# Mutating a minibinder against a secreted protein

An arginine in a loop of the target, a secreted protein, faces both acidic and basic side chains on a 63-residue minibinder. Nearby target strands offer aromatic and aliphatic surface.

Target sequence: MRGRTGYRVRAAGAAAGLLLAGAAHAASYEFVPAPQADLNRVYRVDKATGEVISCQYGLQENTIGTTLCFGPGEGAGPQAPSEYGLVASRHLREAGVFRVNHRTGAMSICYVLDDAVVCTPQGNAGSEAPRTGAAPTPATKP

Starting binder: FTVESVGIEPEDLEAFLAAIRKARKSPSLGERLRLQIMMLDTLRDKYGVTEQEAEFVVRKLSK

Co-folded model of the target and the binder:
Amino acid sequence: MRGRTGYRVRAAGAAAGLLLAGAAHAASYEFVPAPQADLNRVYRVDKATGEVISCQYGLQENTIGTTLCFGPGEGAGPQAPSEYGLVASRHLREAGVFRVNHRTGAMSICYVLDDAVVCTPQGNAGSEAPRTGAAPTPATKP
Amino acid sequence: FTVESVGIEPEDLEAFLAAIRKARKSPSLGERLRLQIMMLDTLRDKYGVTEQEAEFVVRKLSK
């Protein structure tokens, strides 16, 4: 039986070199699994645009046994060009992951909702209060 | 695996359907997510299903 590790090393070397010559501007992605242990879901971010999708094992009718993917929905589409990544928290009940902007420090948690990936806007507890929308400023100085 | 096989108590089913209706009317993404998470947690904690099974249940009830 062939070795279990040989292809990982080889695949990066020769093929990447040739493709780099022809694909200097190719899209680049990062993949991070959801932290929830009983959720077979991986999120993918486009590192340049911040677009997020997700895929998992299919449990819907007509998708059982397939790779079920959810496209970008509210907040998960392309953002201002930057350097994006994904970070999973260590909370074992967390089904989402954080999209991070390495240049600005912005963070947004992303989930699957209604057959699409959604990413929340960043709310600042001190300056914006998205919970109610009634308290737009922390400048209340009691 | 089916929604019926979970054996959801009638009072919980009504609560789930009410949460789904509330989420449909909400303009707040955060509120829609909180309601989904609440239903998923109940399904996992009380009915012992996996997260993926819980998501399937919520989808079927949301149709």

Every structure and outcome here comes from computation, not measurement. Mutations are always in the binder, and each mutant is built on the best design so far.

## E to D at position 55

Binder E55, in helix 3, forms a salt bridge with target R41. Shortening it leaves predicted binding about the same, so the starting design stays. D55 keeps the bridge, touches target L39 and hydrogen-bonds to target Q56 as the pose shifts. Either acid seems to serve.

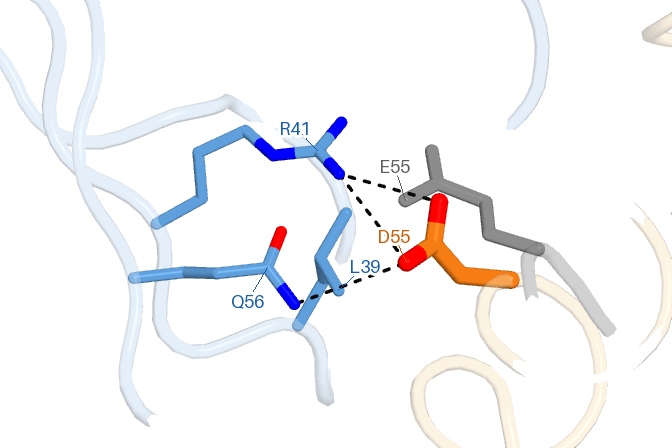
E to D at position 55, with the old side chain gray, the new one orange and target L39, R41 and Q56 blue. Dashes in these pictures mark polar contacts in a single prediction; the text counts only contacts that most of the models share.

## I to F at position 37

Binder I37, in helix 2, rests against target Y111. With this mutation, predicted binding improves, and F37 is carried forward. The ring reaches target E94 as well as Y111. The pose shifts and hydrogen bonds to target D38 and N40 disappear, so fuller packing probably outweighs those losses.

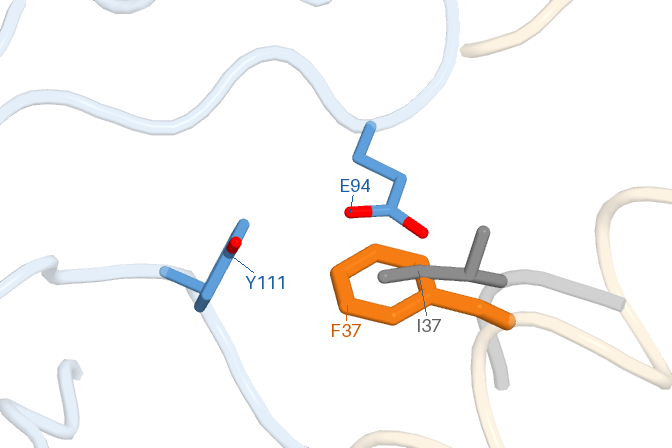
I to F at position 37, beside target E94 and Y111.

## R to I at position 44 and E to R at position 55

Binder R44 lies against the like-charged target R93, while E55 pairs with target R41. These mutations are predicted to make a weaker binder and are dropped. I44 still touches R93. R55 hydrogen-bonds to the target V112 backbone but brings positive charge beside R41, a plausible cost, though neither mutation is tested alone.

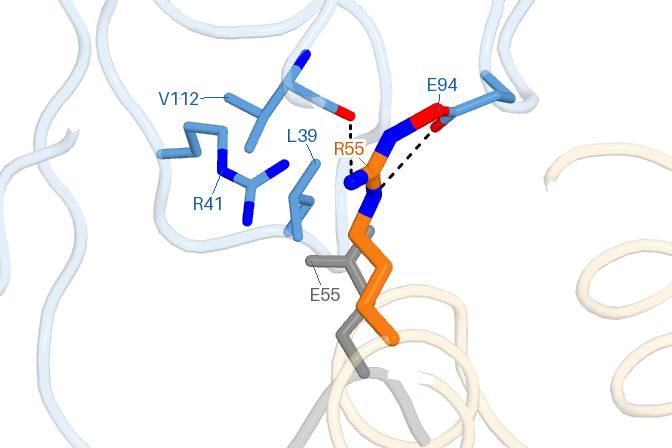
E to R at position 55, with target L39, R41, E94 and V112.

## Q to W at position 52

Binder Q52, in helix 3, touches target L39 and hydrogen-bonds to the target Y57 backbone. With tryptophan in place, modelled binding is about the same, and Q52 stays. W52 leans on target L59 instead, perhaps an even trade.

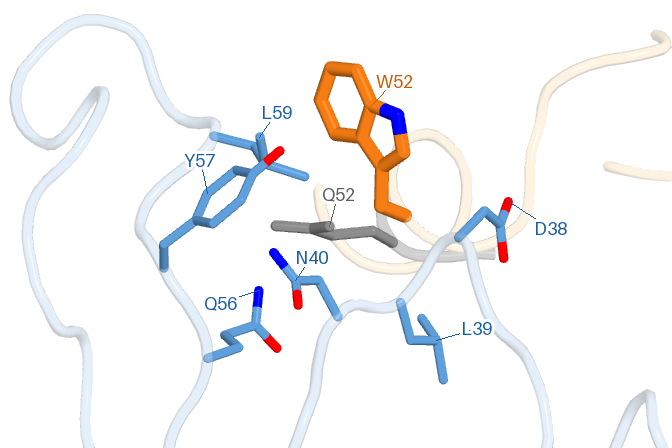
Q to W at position 52, near target L39, Y57 and L59.

## E to D at position 55 and S to Y at position 62

Binder E55 bridges to target R41, and S62, further along helix 3, only grazes target D114. Predicted binding improves, and both mutations are kept. D55 retains the bridge and meets target L39, while Y62 lies against D114. Since D55 alone is neutral in the starting design, the tyrosine's added surface is the likelier contributor, but no mutant isolates it.

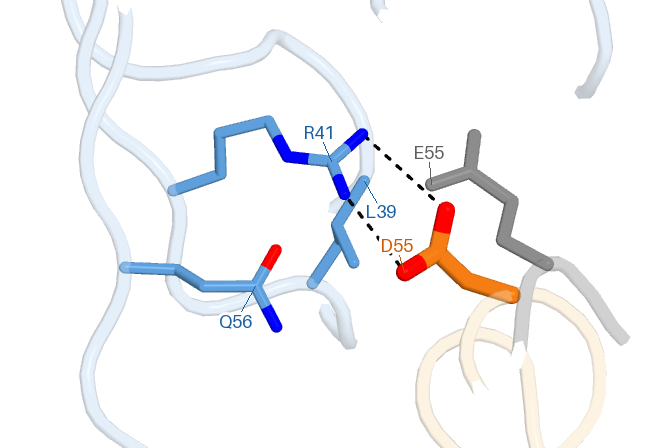
E to D at position 55, facing target L39, R41 and Q56.

## E to S at position 51

Binder E51, at the start of helix 3, contacts target Q36 and D38, hydrogen-bonding to D38 through its backbone. Here computed binding improves, and S51 joins the best design so far. Serine preserves those contacts and adds a side-chain hydrogen bond to D38. A small hydroxyl probably suits this acidic neighbor better than another carboxylate.

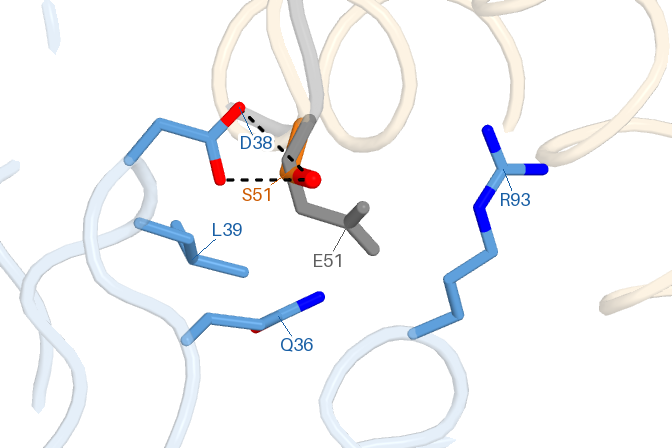
E to S at position 51, with target Q36, D38 and L39.

## L to F at position 29 and Q to S at position 52

Binder L29, in helix 2, sits against target E74, V118 and T120, and Q52 against target L39 and L59. The mutations are expected to weaken binding greatly, and neither is kept. F29 trades E74 for target L113 and C119, while binder L33 loses V118. S52 hydrogen-bonds to the target D38 backbone but gives up the glutamine's packing. Either disturbance could be responsible.

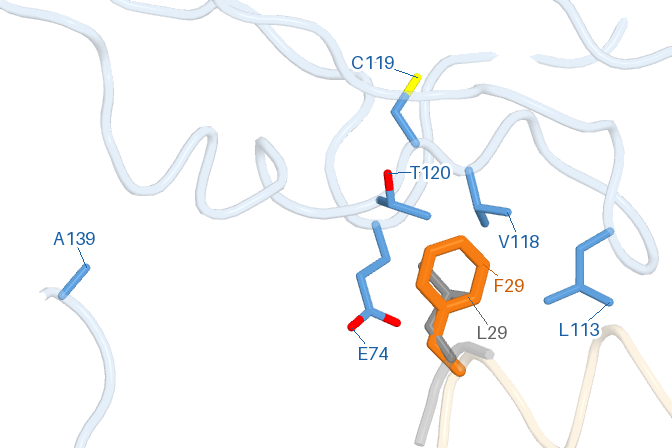
L to F at position 29, among target E74, L113, V118, C119 and T120.

## L to Y at position 33 and R to A at position 44

Binder L33 nestles among target Y111, L113 and V118, and R44 adjoins target R93. With both mutations in place, predicted binding is far weaker, and they are discarded. The mutant cannot be placed reliably, so contacts offer no explanation. Tyrosine may be too bulky or polar for this patch, but that is conjecture.

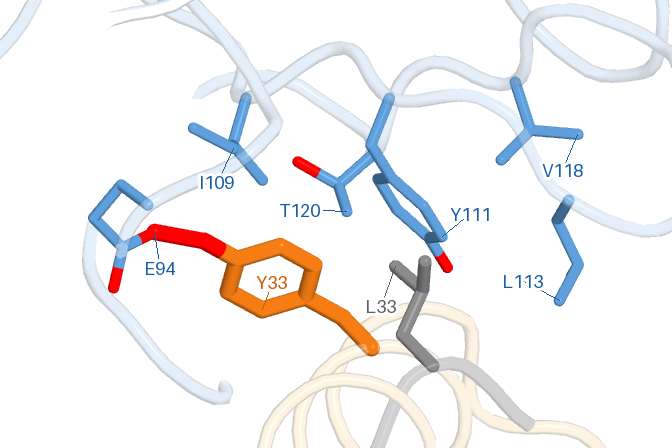
L to Y at position 33, with target Y111, L113 and V118.

## D to L at position 55

Binder D55 pairs with target R41 and hydrogen-bonds to target Q56. Leucine worsens predicted binding, so D55 remains. L55 hardly reaches either partner and can form neither interaction, which suggests that this position depends on an acid.

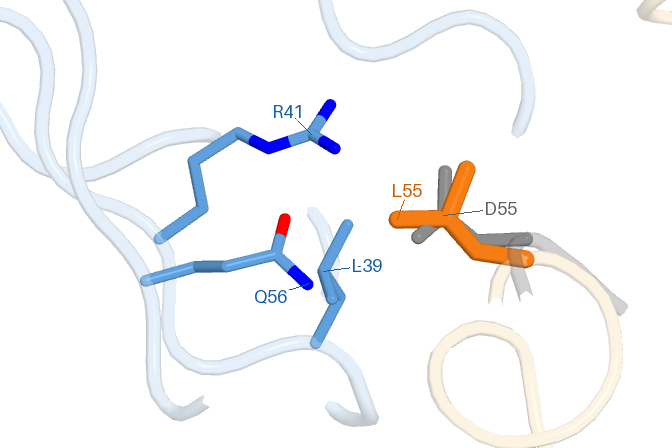
D to L at position 55, beside target L39, R41 and Q56.

## F to I at position 37

Binder F37 covers target E94 and Y111. On returning to isoleucine, modelled binding suffers badly, and F37 is retained. I37 touches the same residues, but binder Q52 loses target L59 and binder R59 approaches the like-charged target R41. The broad ring may help seat the whole interface.

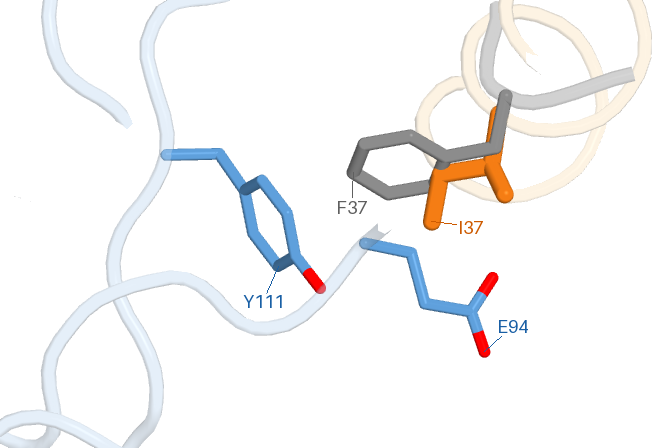
F to I at position 37, against target E94 and Y111.

## R to G at position 34

Binder R34, in helix 2, has no lasting contact with the target. Glycine is predicted to leave the binder about equally potent and is not adopted. G34 makes no steady contact either, which probably explains the indifference, although glycine generally destabilizes helices.

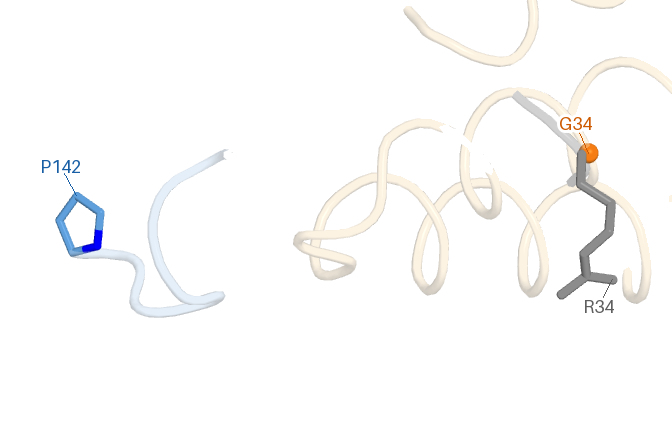
R to G at position 34, with target P142.

## L to M at position 29 and D to Q at position 41

Binder L29 touches target E74, V118 and T120, while D41, also in helix 2, forms a salt bridge with target R93. With these mutations, computed binding is weaker than for the best design so far, which stands. M29 keeps the leucine's partners and adds target C119, whereas Q41 merely brushes R93. The lost bridge is the likelier cause, though unproven.

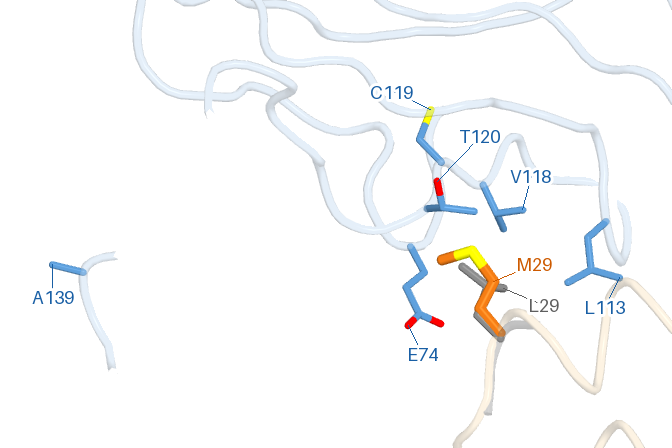
L to M at position 29, near target E74, V118, C119 and T120.

## F to L at position 37 and R to K at position 59

Binder F37 contacts target E94 and Y111. Binder R59, in helix 3, lies on target F70 and bridges to target D115. Predicted binding worsens sharply, and both mutations are set aside. L37 loses Y111, while K59 keeps F70 but loses the bridge and sits near target R41. Reduced packing and charge repulsion may both contribute.

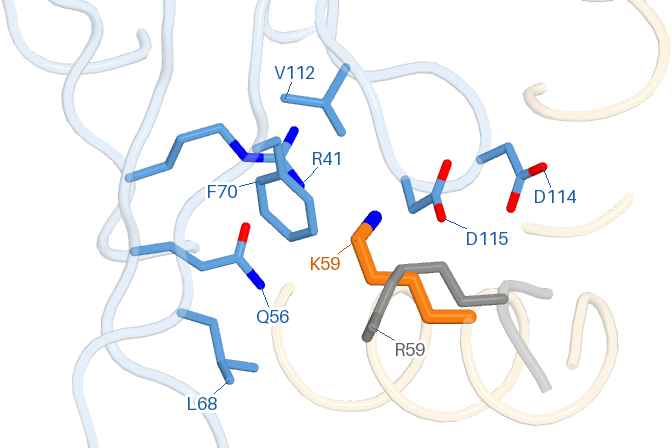
R to K at position 59, with target R41, F70 and D115.

## D to W at position 45

Binder D45, in helix 2, forms a salt bridge with target R93. Modelled binding suffers with tryptophan, so D45 stays. W45 only skims R93, suggesting that bulk cannot replace the charge pairing.

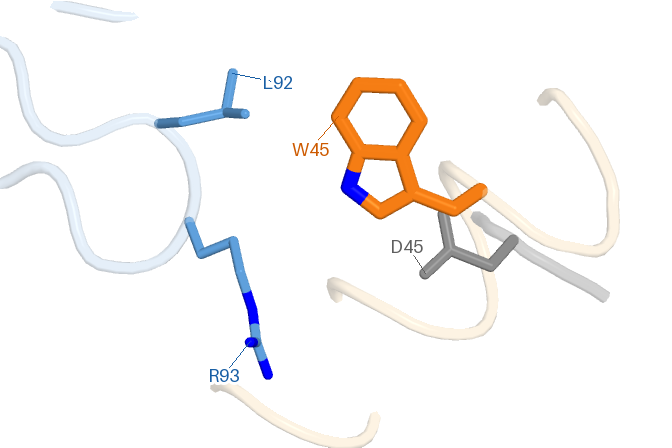
D to W at position 45, beside target L92 and R93.

## S to Y at position 28 and D to Y at position 41

Binder S28, in a loop, has no stable target partner, while D41 pairs with target R93. The mutations are expected to make the binder less potent and are not carried forward. Y28 finds no partner either, and Y41 rests on R93 without a salt bridge. Losing that acid again looks costly, although position 41 is never mutated alone.

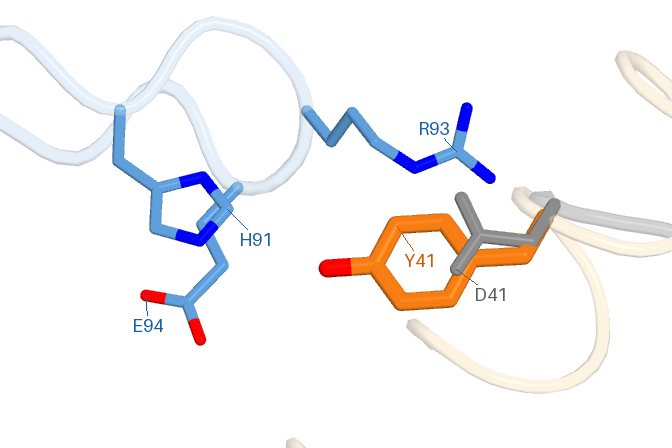
D to Y at position 41, with target H91, R93 and E94.

## R to T at position 32 and S to P at position 51

Binder R32, in helix 2, bridges to target E74, and S51 hydrogen-bonds to target D38 through both backbone and side chain. With both replaced, predicted binding is far weaker, and the mutant is dropped. No dependable pose emerges to show why. In principle, threonine forfeits the charge, and proline lacks both the hydroxyl and the backbone NH.

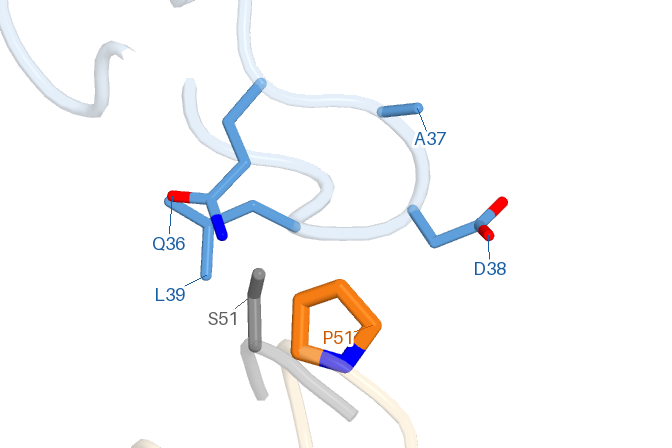
S to P at position 51, near target Q36, A37, D38 and L39.

## The final design and what the target favors

The best design overall carries I to F at position 37, E to S at position 51, E to D at position 55 and S to Y at position 62. It is predicted to bind far better than the start, with a confidently modelled interface.

Final binder: FTVESVGIEPEDLEAFLAAIRKARKSPSLGERLRLQFMMLDTLRDKYGVTSQEADFVVRKLYK

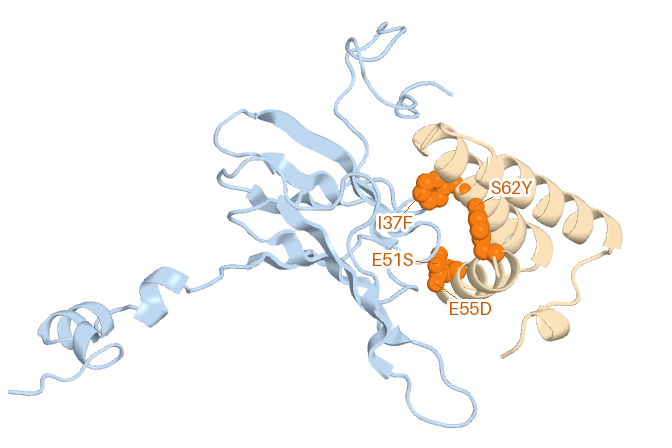
The final complex, with the target pale blue, the binder pale orange and side chains that differ from the start as orange spheres.

On binder helix 2, the predictions favor an aromatic ring at position 37 against target E94 and Y111, and acids facing target R93 at position 45 and probably 41. Leucines at 29 and 33 against target V118, and R32 opposite target E74, seem worth preserving, though that evidence comes from paired mutations.

On helix 3, they favor a small hydrogen-bond donor at 51 for target D38 and an acid at 55 for target R41. Less certainly, they favor arginine at 59 for target D115 and tyrosine at 62 against target D114.

They discourage aliphatic replacements at binder position 37, positive charge near target R41, and trading a salt bridge for hydrophobic bulk.